The starting design was a 126-residue nanobody directed at a DUF3889 domain-containing protein from an unclassified Paenibacillus. It sat against the target's strands, mainly through CDR2 and CDR3.

Target: MYTLLDYKYIGKSNVAPGVVQQQFRFWVKKDGAEFPLIVSIRYDPVTEKVFTILMEQENRGTLRIL

Starting binder: QVQLVESGGGLVQAGGSLRLSCAVSGRTDGIIFMGWFRQAPGKEREFVATINRLVPFALYADSVKGRFTISRDTAKNMVFLQMNSLKIEDTALYYCAVKRLNDDPSPSSRFGYGYWGQGTQVTVSS

A model of the two together, with the target as the first chain:
């Protein structure tokens, strides 16, 4: 379980027909380390079925898929 | 389309503990946050805590950090609020609420939560 220290809603965009992406930047703490985590959720905007969740650790402007 | 049923409220002495439960049913696959709000007499409904359904993190109001713990059972679509070190000012009607992907994205704003339970009363006495 991550401890959430802060968050920012990045935005919502249409990434393909029938697919919306919401993105959040979360500032989290895990195992004593604090770091930003980018969470991208792609889903069907009509049914709200989730297709994918991508979590990426942001290190010094570089993203790392977790 | 989503139904929420709270339980676990009651009367407790200051310094004591209570555990609230919320059962969530209906169309659950679009829920992104499951949270607790509270309303004391004469005050607006205020954010207490929320947990993300999809990724493993929680957010707390400053007034409850370190005393309250939100948790979830994903298989049962349940959310819980463990309330420790209760204070008289924690006395309120506690609401369970859920936020879906199409709702306003703020995890702590009551205006972004589209479905609410009836509330369960928590009364803290000296």
């Amino acid at each position: 379980m991550y401890t959430l220290l802060d968050y920012k809603y990045i935005g919502k965009s249409n990434v393909a027909p029938g697919v919306v992406q919401q993105q959040f930047r979360f500032w989290v703490k895990k195992d004593g380390a604090e770091f930003p985590l980018i969470v991208s959720i792609r889903y069907d905007p009509v049914t709200e079925k989730v297709f994918t969740i991508l979590m990426e650790q942001e290190n010094r402007g570089t993203l790392r898929i977790l | 389309q989503v139904q929420l049923v709270e339980s676990g409220g009651g009367l407790v002495q200051a310094g004591g503990s209570l555990r609230l439960s919320c059962a969530v049913s209906g169309r659950t696959d679009g829920i992104i946050f499951m949270g607790w709000f509270r309303q004391a007499p004469g005050k607006e409904r205020e954010f207490v805590a929320t947990i993300n359904r999809l990724v493993p993190f929680a957010l707390y109001a400053d007034s409850v950090k370190g005393r309250f713990t939100i948790s979830r059972d994903t298989a049962k679509n349940m959310v819980f609020l463990q309330m420790n070190s209760l204070k008289i000012e924690d006395t309120a009607l506690y609401y369970c609420a859920v936020k879906r992907l199409n709702d306003d994205p703020s995890p702590s704003s009551r205006f972004g939560y589209g479905y609410w339970g009836q509330g369960t009363q928590v009364t803290v006495s000296s």

Numbering is sequential along each chain, not by an antibody scheme. CDR2 lay along the target's N-terminus and nearby hydrophobic side chains, while CDR3 reached from target E48 across to Y7. All structures and binding outcomes were computed, not measured.

## Candidate 1: A58I

Binder A58, in CDR2, only grazed target Y2 and L4. The A58I form was predicted to grip the target about as tightly as the start, and was not kept. Isoleucine packed against M1 and formed backbone-to-backbone hydrogen bonds with Y2 and L4, but these contacts brought no clear gain.

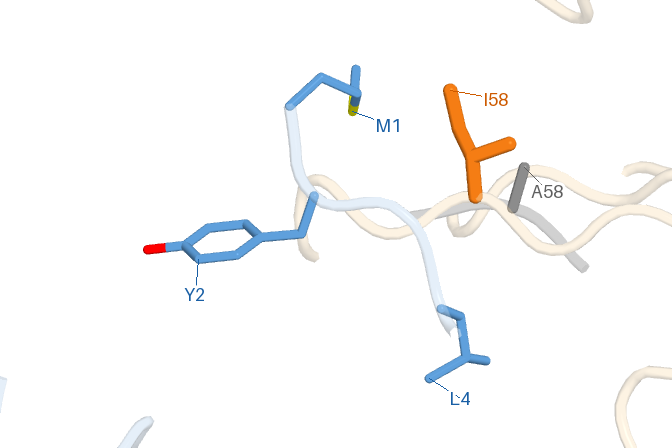
A58I beside target M1, Y2 and L4, with the old side chain gray, the new one orange and target residues blue. Each close-up shows one of several predicted models, with close polar atoms joined by dashes; some don't hold up in repeat predictions, and the text doesn't count them.

## Candidate 2: I51L, F57N, P105R

Binder I51 rested on target M1, F57 on Y2, L4 and F26, and P105 on Y9 and F24. Together, the mutations appeared to impair predicted binding. No reliable pose emerged. Polar side chains may have suited these hydrophobic patches poorly, though no single mutation could be blamed.

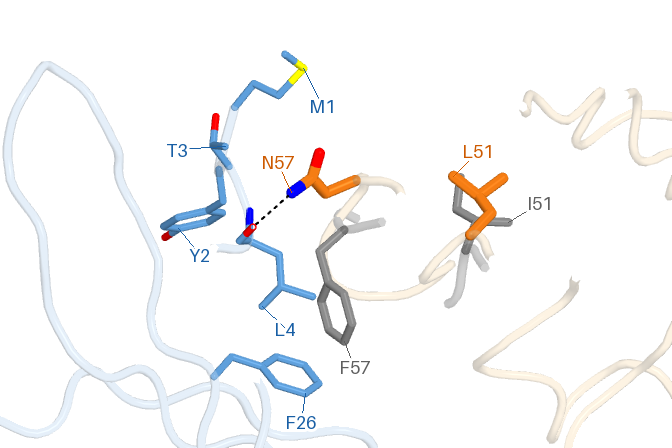
F57N and I51L near target M1, Y2, L4 and F26.

## Candidate 3: R100N

Binder R100, in CDR3, lay against target E48 and formed a salt bridge with it. Judged against the running best, R100N conferred diminished predicted binding. The pose became uncertain, plausibly because short, neutral asparagine could not replace the charge pair.

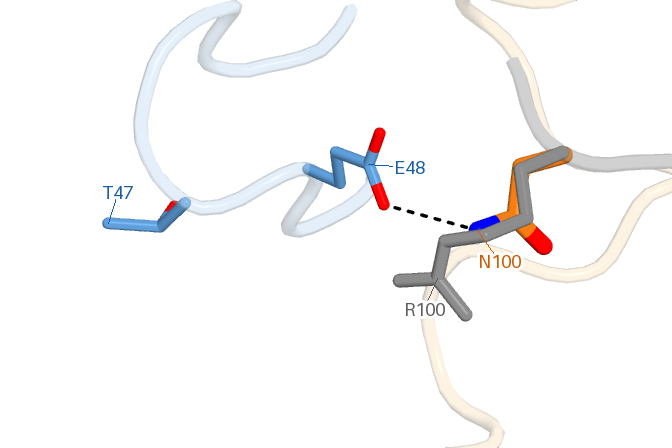
R100N beside target T47 and E48.

## Candidate 4: G30S

Binder G30, in CDR1, brushed target E48. Incorporating G30S was predicted to reduce affinity. The binder could not be placed with confidence. So faint a contact did not explain this, although the loop may have needed glycine's backbone freedom.

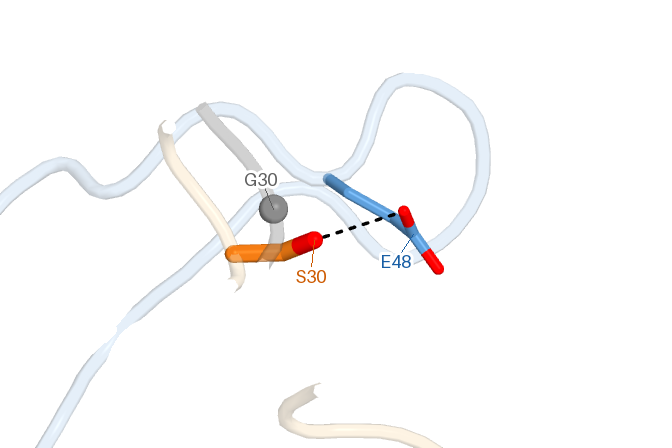
G30S near target E48.

## Candidate 5: L101W

Binder L101, in CDR3, packed against target I41 and Y43 while its backbone hydrogen-bonded to Q22, Y43 and E48. The prediction for L101W was weaker binding. No dependable pose was found, suggesting that tryptophan was too bulky for this site.

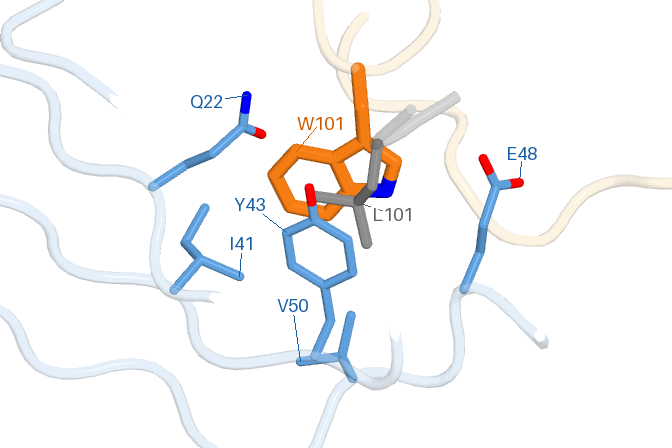
L101W among target Q22, I41, Y43, E48 and V50.

## Candidate 6: V55E, N102S, S106N

Binder V55 touched target M55, N102 hydrogen-bonded to E48 and the P45 backbone, and S106 hydrogen-bonded to Y7. These mutations yielded a binder expected to grip less firmly than the running best. Its placement was unresolved. A charge against methionine or disrupted hydrogen bonds could each have contributed.

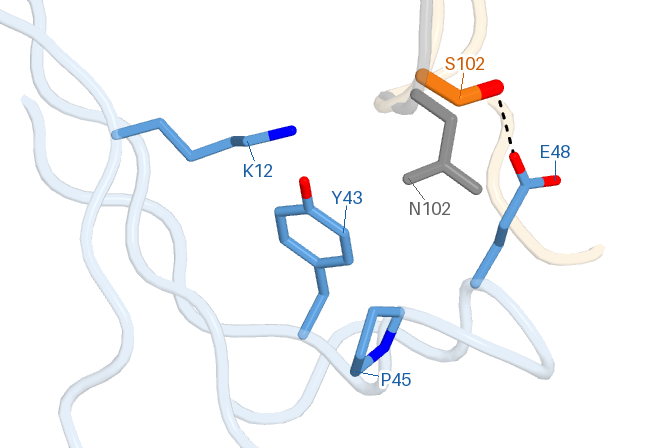
N102S near target K12, Y43, P45 and E48.

## Candidate 7: P105F

Binder P105, in CDR3, nestled against target Y9 and F24. The P105F form was predicted to hold the target less tightly. It had no trustworthy pose. Phenylalanine offered an aromatic partner for those rings, but probably lacked proline's compact fit and backbone restraint.

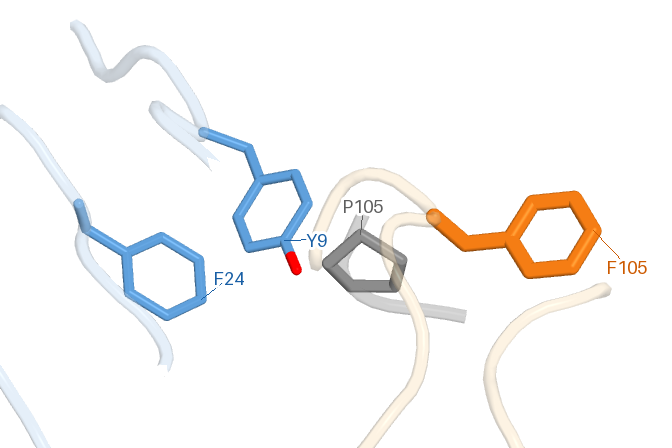
P105F laid onto the earlier design's pose, beside target Y9 and F24.

## Candidate 8: L54F

Binder L54, in CDR2, packed against target I41 and I53. L54F appeared to have little effect on predicted binding and was not retained. The ring kept I53 and exchanged I41 for V50, apparently trading one hydrophobic contact for a comparable one.

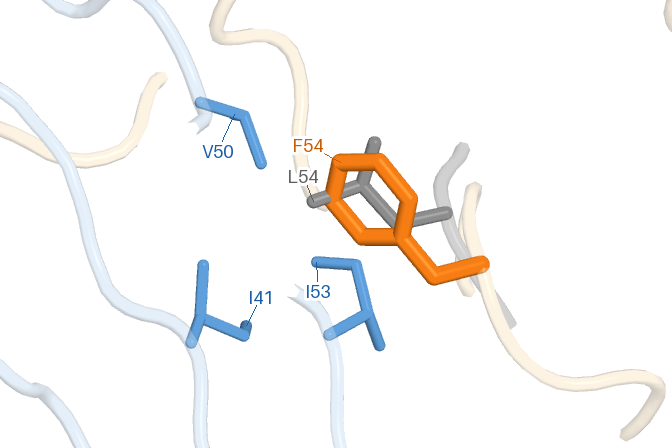
L54F beside target I41, V50 and I53.

## Candidate 9: L54M

The same leucine, against target I41 and I53, became methionine. Judged against the running best, still the starting design, L54M conferred essentially no change in predicted binding. It too contacted V50 and I53, suggesting that this patch accepted varied hydrophobic shapes.

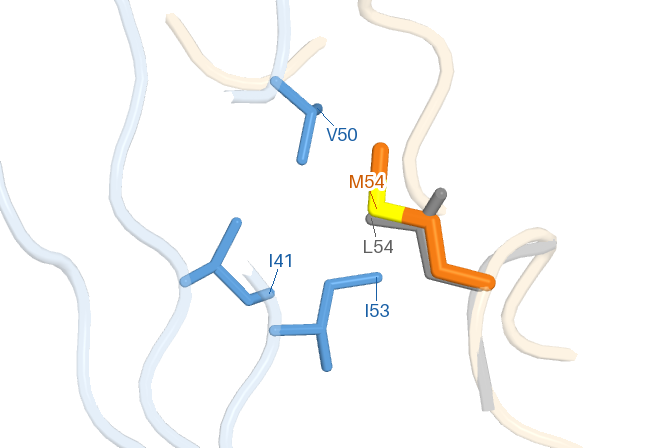
L54M beside target I41, V50 and I53.

## Candidate 10: F57V, A58I, D103A

Binder F57 covered target Y2, L4 and F26, A58 skimmed Y2 and L4, and D103 in CDR3 had no steady contact. Incorporating all three mutations was predicted to boost affinity greatly, and this became the running best.

V57 retained L4 and F26, I58 again touched M1 and paired with the Y2 and L4 backbone, and A103 made no steady contact. Binder L54 gained target V50, V55 gained V39, and N102 bonded to Y43, although R100 and N102 lost some contacts around E48 and P45. A smaller residue at 57 may have let CDR2 settle, or removing aspartate may have eased repulsion from E48. A58I alone had changed little, so the gain evidently required at least one of its companions.

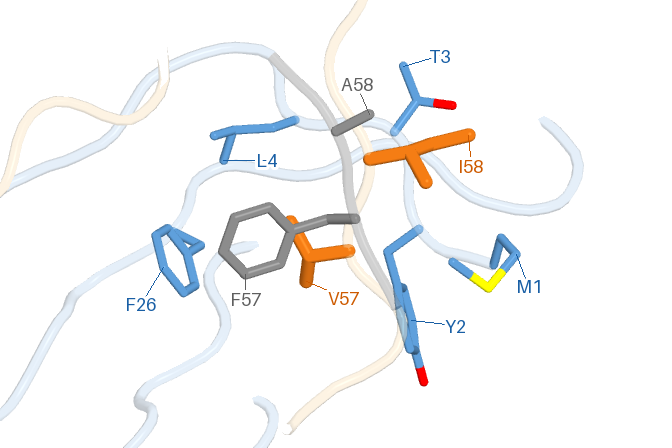
F57V and A58I beside target M1, Y2, T3, L4 and F26.

## Candidate 11: D29S

Binder D29, in CDR1, lightly touched target E48 and V50. D29S was predicted to reduce binding and was dropped. Serine grazed the same residues plus T47, so the contacts left the loss unexplained.

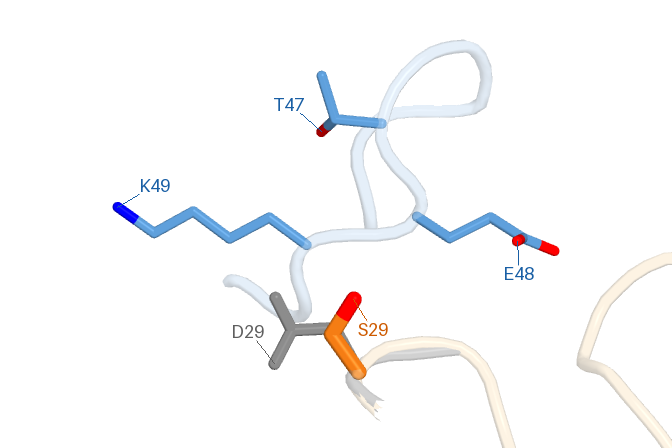
D29S near target T47, E48 and K49.

## Candidate 12: I32N

Binder I32, in CDR1, leaned on target F24. I32N yielded a binder predicted to grip more firmly than the running best, which it replaced. Asparagine gave up that packing and hydrogen-bonded to target Q22, likely a good match between two amides. Binder I58 also picked up target T3, R100 packed against E48 again, and the L101 backbone bonded to Y43.

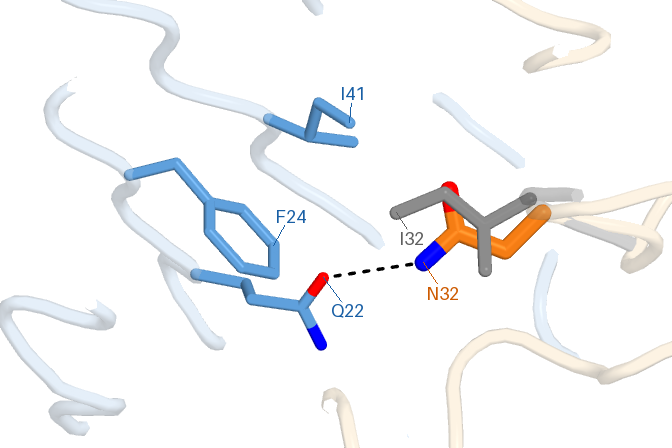
I32N beside target Q22, F24 and I41.

## Candidate 13: P107L

Binder P107, in CDR3, rested against target Y7. The P107L form was predicted to grip more tightly and was carried forward. Leucine packed against both Y7 and F24, and its backbone hydrogen-bonded to Y7. These gains apparently outweighed losing the bond from binder S106 to Y7 and the contact from I58 to T3.

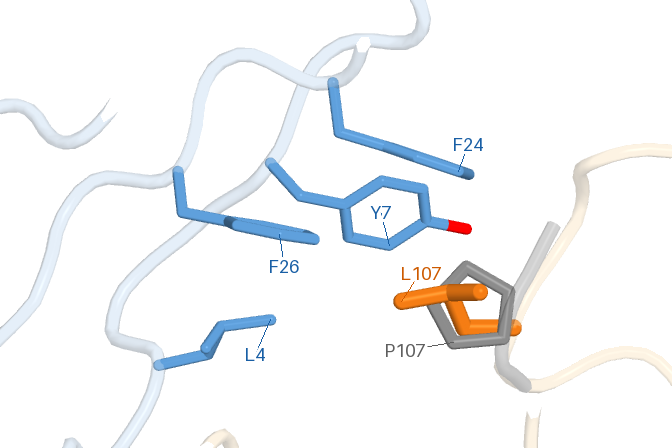
P107L among target L4, Y7, F24 and F26.

## Candidate 14: P105G

Binder P105 still sat against target Y9 and F24. P105G appeared to impair predicted binding severely. Glycine made no steady contact and the pose shifted. Binder R27 gained contacts with target P45, V46 and E48, but N32 lost Q22 and R100 lost its salt bridge. Since both larger and smaller replacements fared worse, proline's shape and rigidity probably held CDR3 in place.

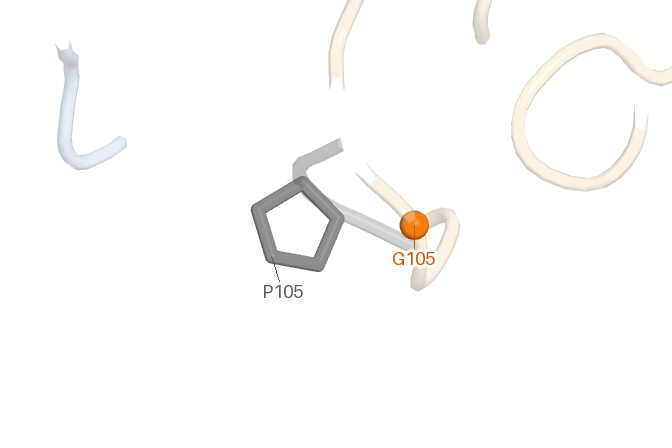
P105G, with the old binder laid onto the new pose and no target residue close enough to draw.

## Candidate 15: N32Y, F33I, L107W

Binder N32 bonded to target Q22, its CDR1 neighbor F33 grazed F26, and L107 packed against Y7 and F24. Judged against the running best, the trio conferred greatly diminished predicted binding. Y32 only brushed Q22 and F24, and I33 had no steady contact. W107 kept Y7 but exchanged F24 for L4 and F26, while binder I51 and V55 lost target M1 and V39. The missing Q22 bond or crowding by tryptophan could have mattered, but neither was isolated.

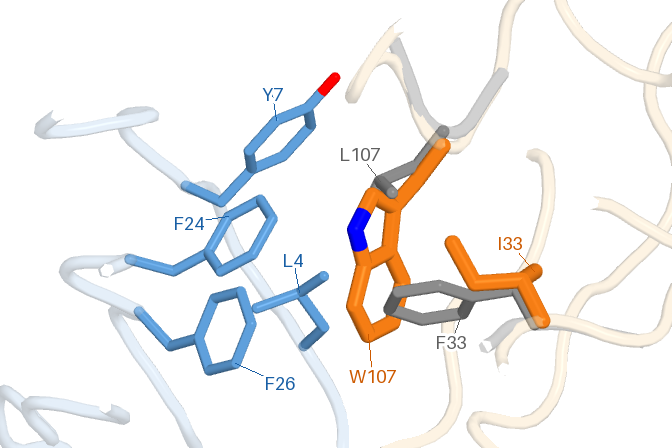
L107W and F33I near target L4, Y7, F24 and F26.

## Candidate 16: L101A

Binder L101 still lay against target I41 and Y43, with backbone bonds to Q22, Y43 and E48. Incorporating L101A was predicted to reduce affinity sharply. Alanine kept only the Q22 bond and Y43 packing. Binder N102 also lost bonds to target P45 and E48, and V55 lost V39. Together with L101W, this suggested that a leucine-sized side chain positioned the surrounding hydrogen bonds.

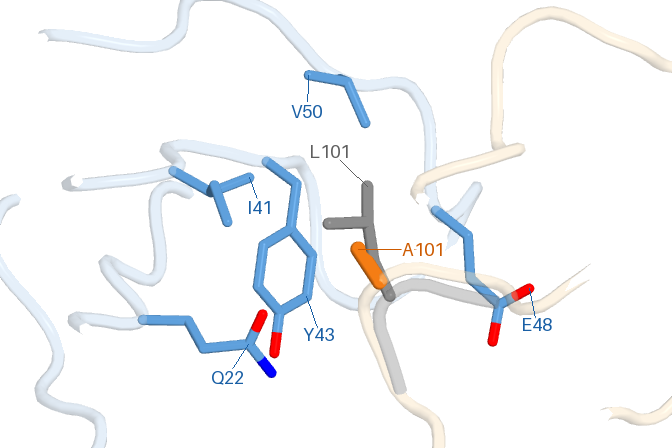
L101A among target Q22, I41, Y43, E48 and V50.

## Candidate 17: P56F, L101D, N102H

Binder P56, in CDR2, touched target M1, Y2 and M55 and paired with the Y2 backbone. L101 packed against target I41 and Y43, and N102 bonded to Y43, P45 and E48. The prediction for this combination was far weaker binding. No credible pose remained. Aspartate in a hydrophobic site near E48 was a plausible cause, but the three effects could not be separated.

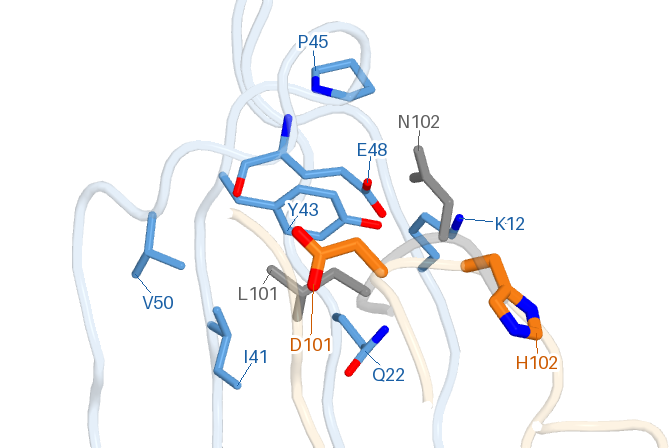
L101D and N102H laid onto the earlier design's pose, near target Q22, I41, Y43, P45 and E48.

## The resulting design

Candidate 13 was the best overall, carrying I32N, F57V, A58I, D103A and P107L. Its modelled interface was confident, and its predicted binding was far better than the start's.

Final binder: QVQLVESGGGLVQAGGSLRLSCAVSGRTDGINFMGWFRQAPGKEREFVATINRLVPVILYADSVKGRFTISRDTAKNMVFLQMNSLKIEDTALYYCAVKRLNADPSLSSRFGYGYWGQGTQVTVSS

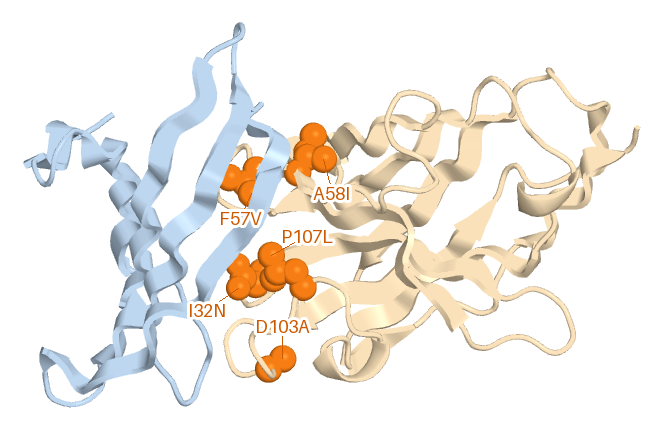
The final complex, with the target pale blue, the binder pale orange and side chains that differ from the start as orange spheres.

## What the target wanted

In CDR3, the predictions favored leucine at binder 101 against target I41 and Y43, and proline at 105 against Y9 and F24. They favored arginine at 100 opposite E48, and leucine over proline at 107 against Y7 and F24. N102 supplied hydrogen bonds around E48, though it was never varied alone.

In CDR2, they favored a hydrophobic surface over target M1, L4, F26, V39 and I53, with backbone pairing to Y2 and L4. Binder 54 accepted leucine, methionine or phenylalanine, while V57 and I58 were favored as a set with A103. In CDR1, they favored asparagine at 32 facing target Q22.

The changes to avoid, by these predictions, were making binder 101 much larger or smaller, replacing P105, removing the charge at 100, and putting serine at 29 or 30 despite their slight contacts.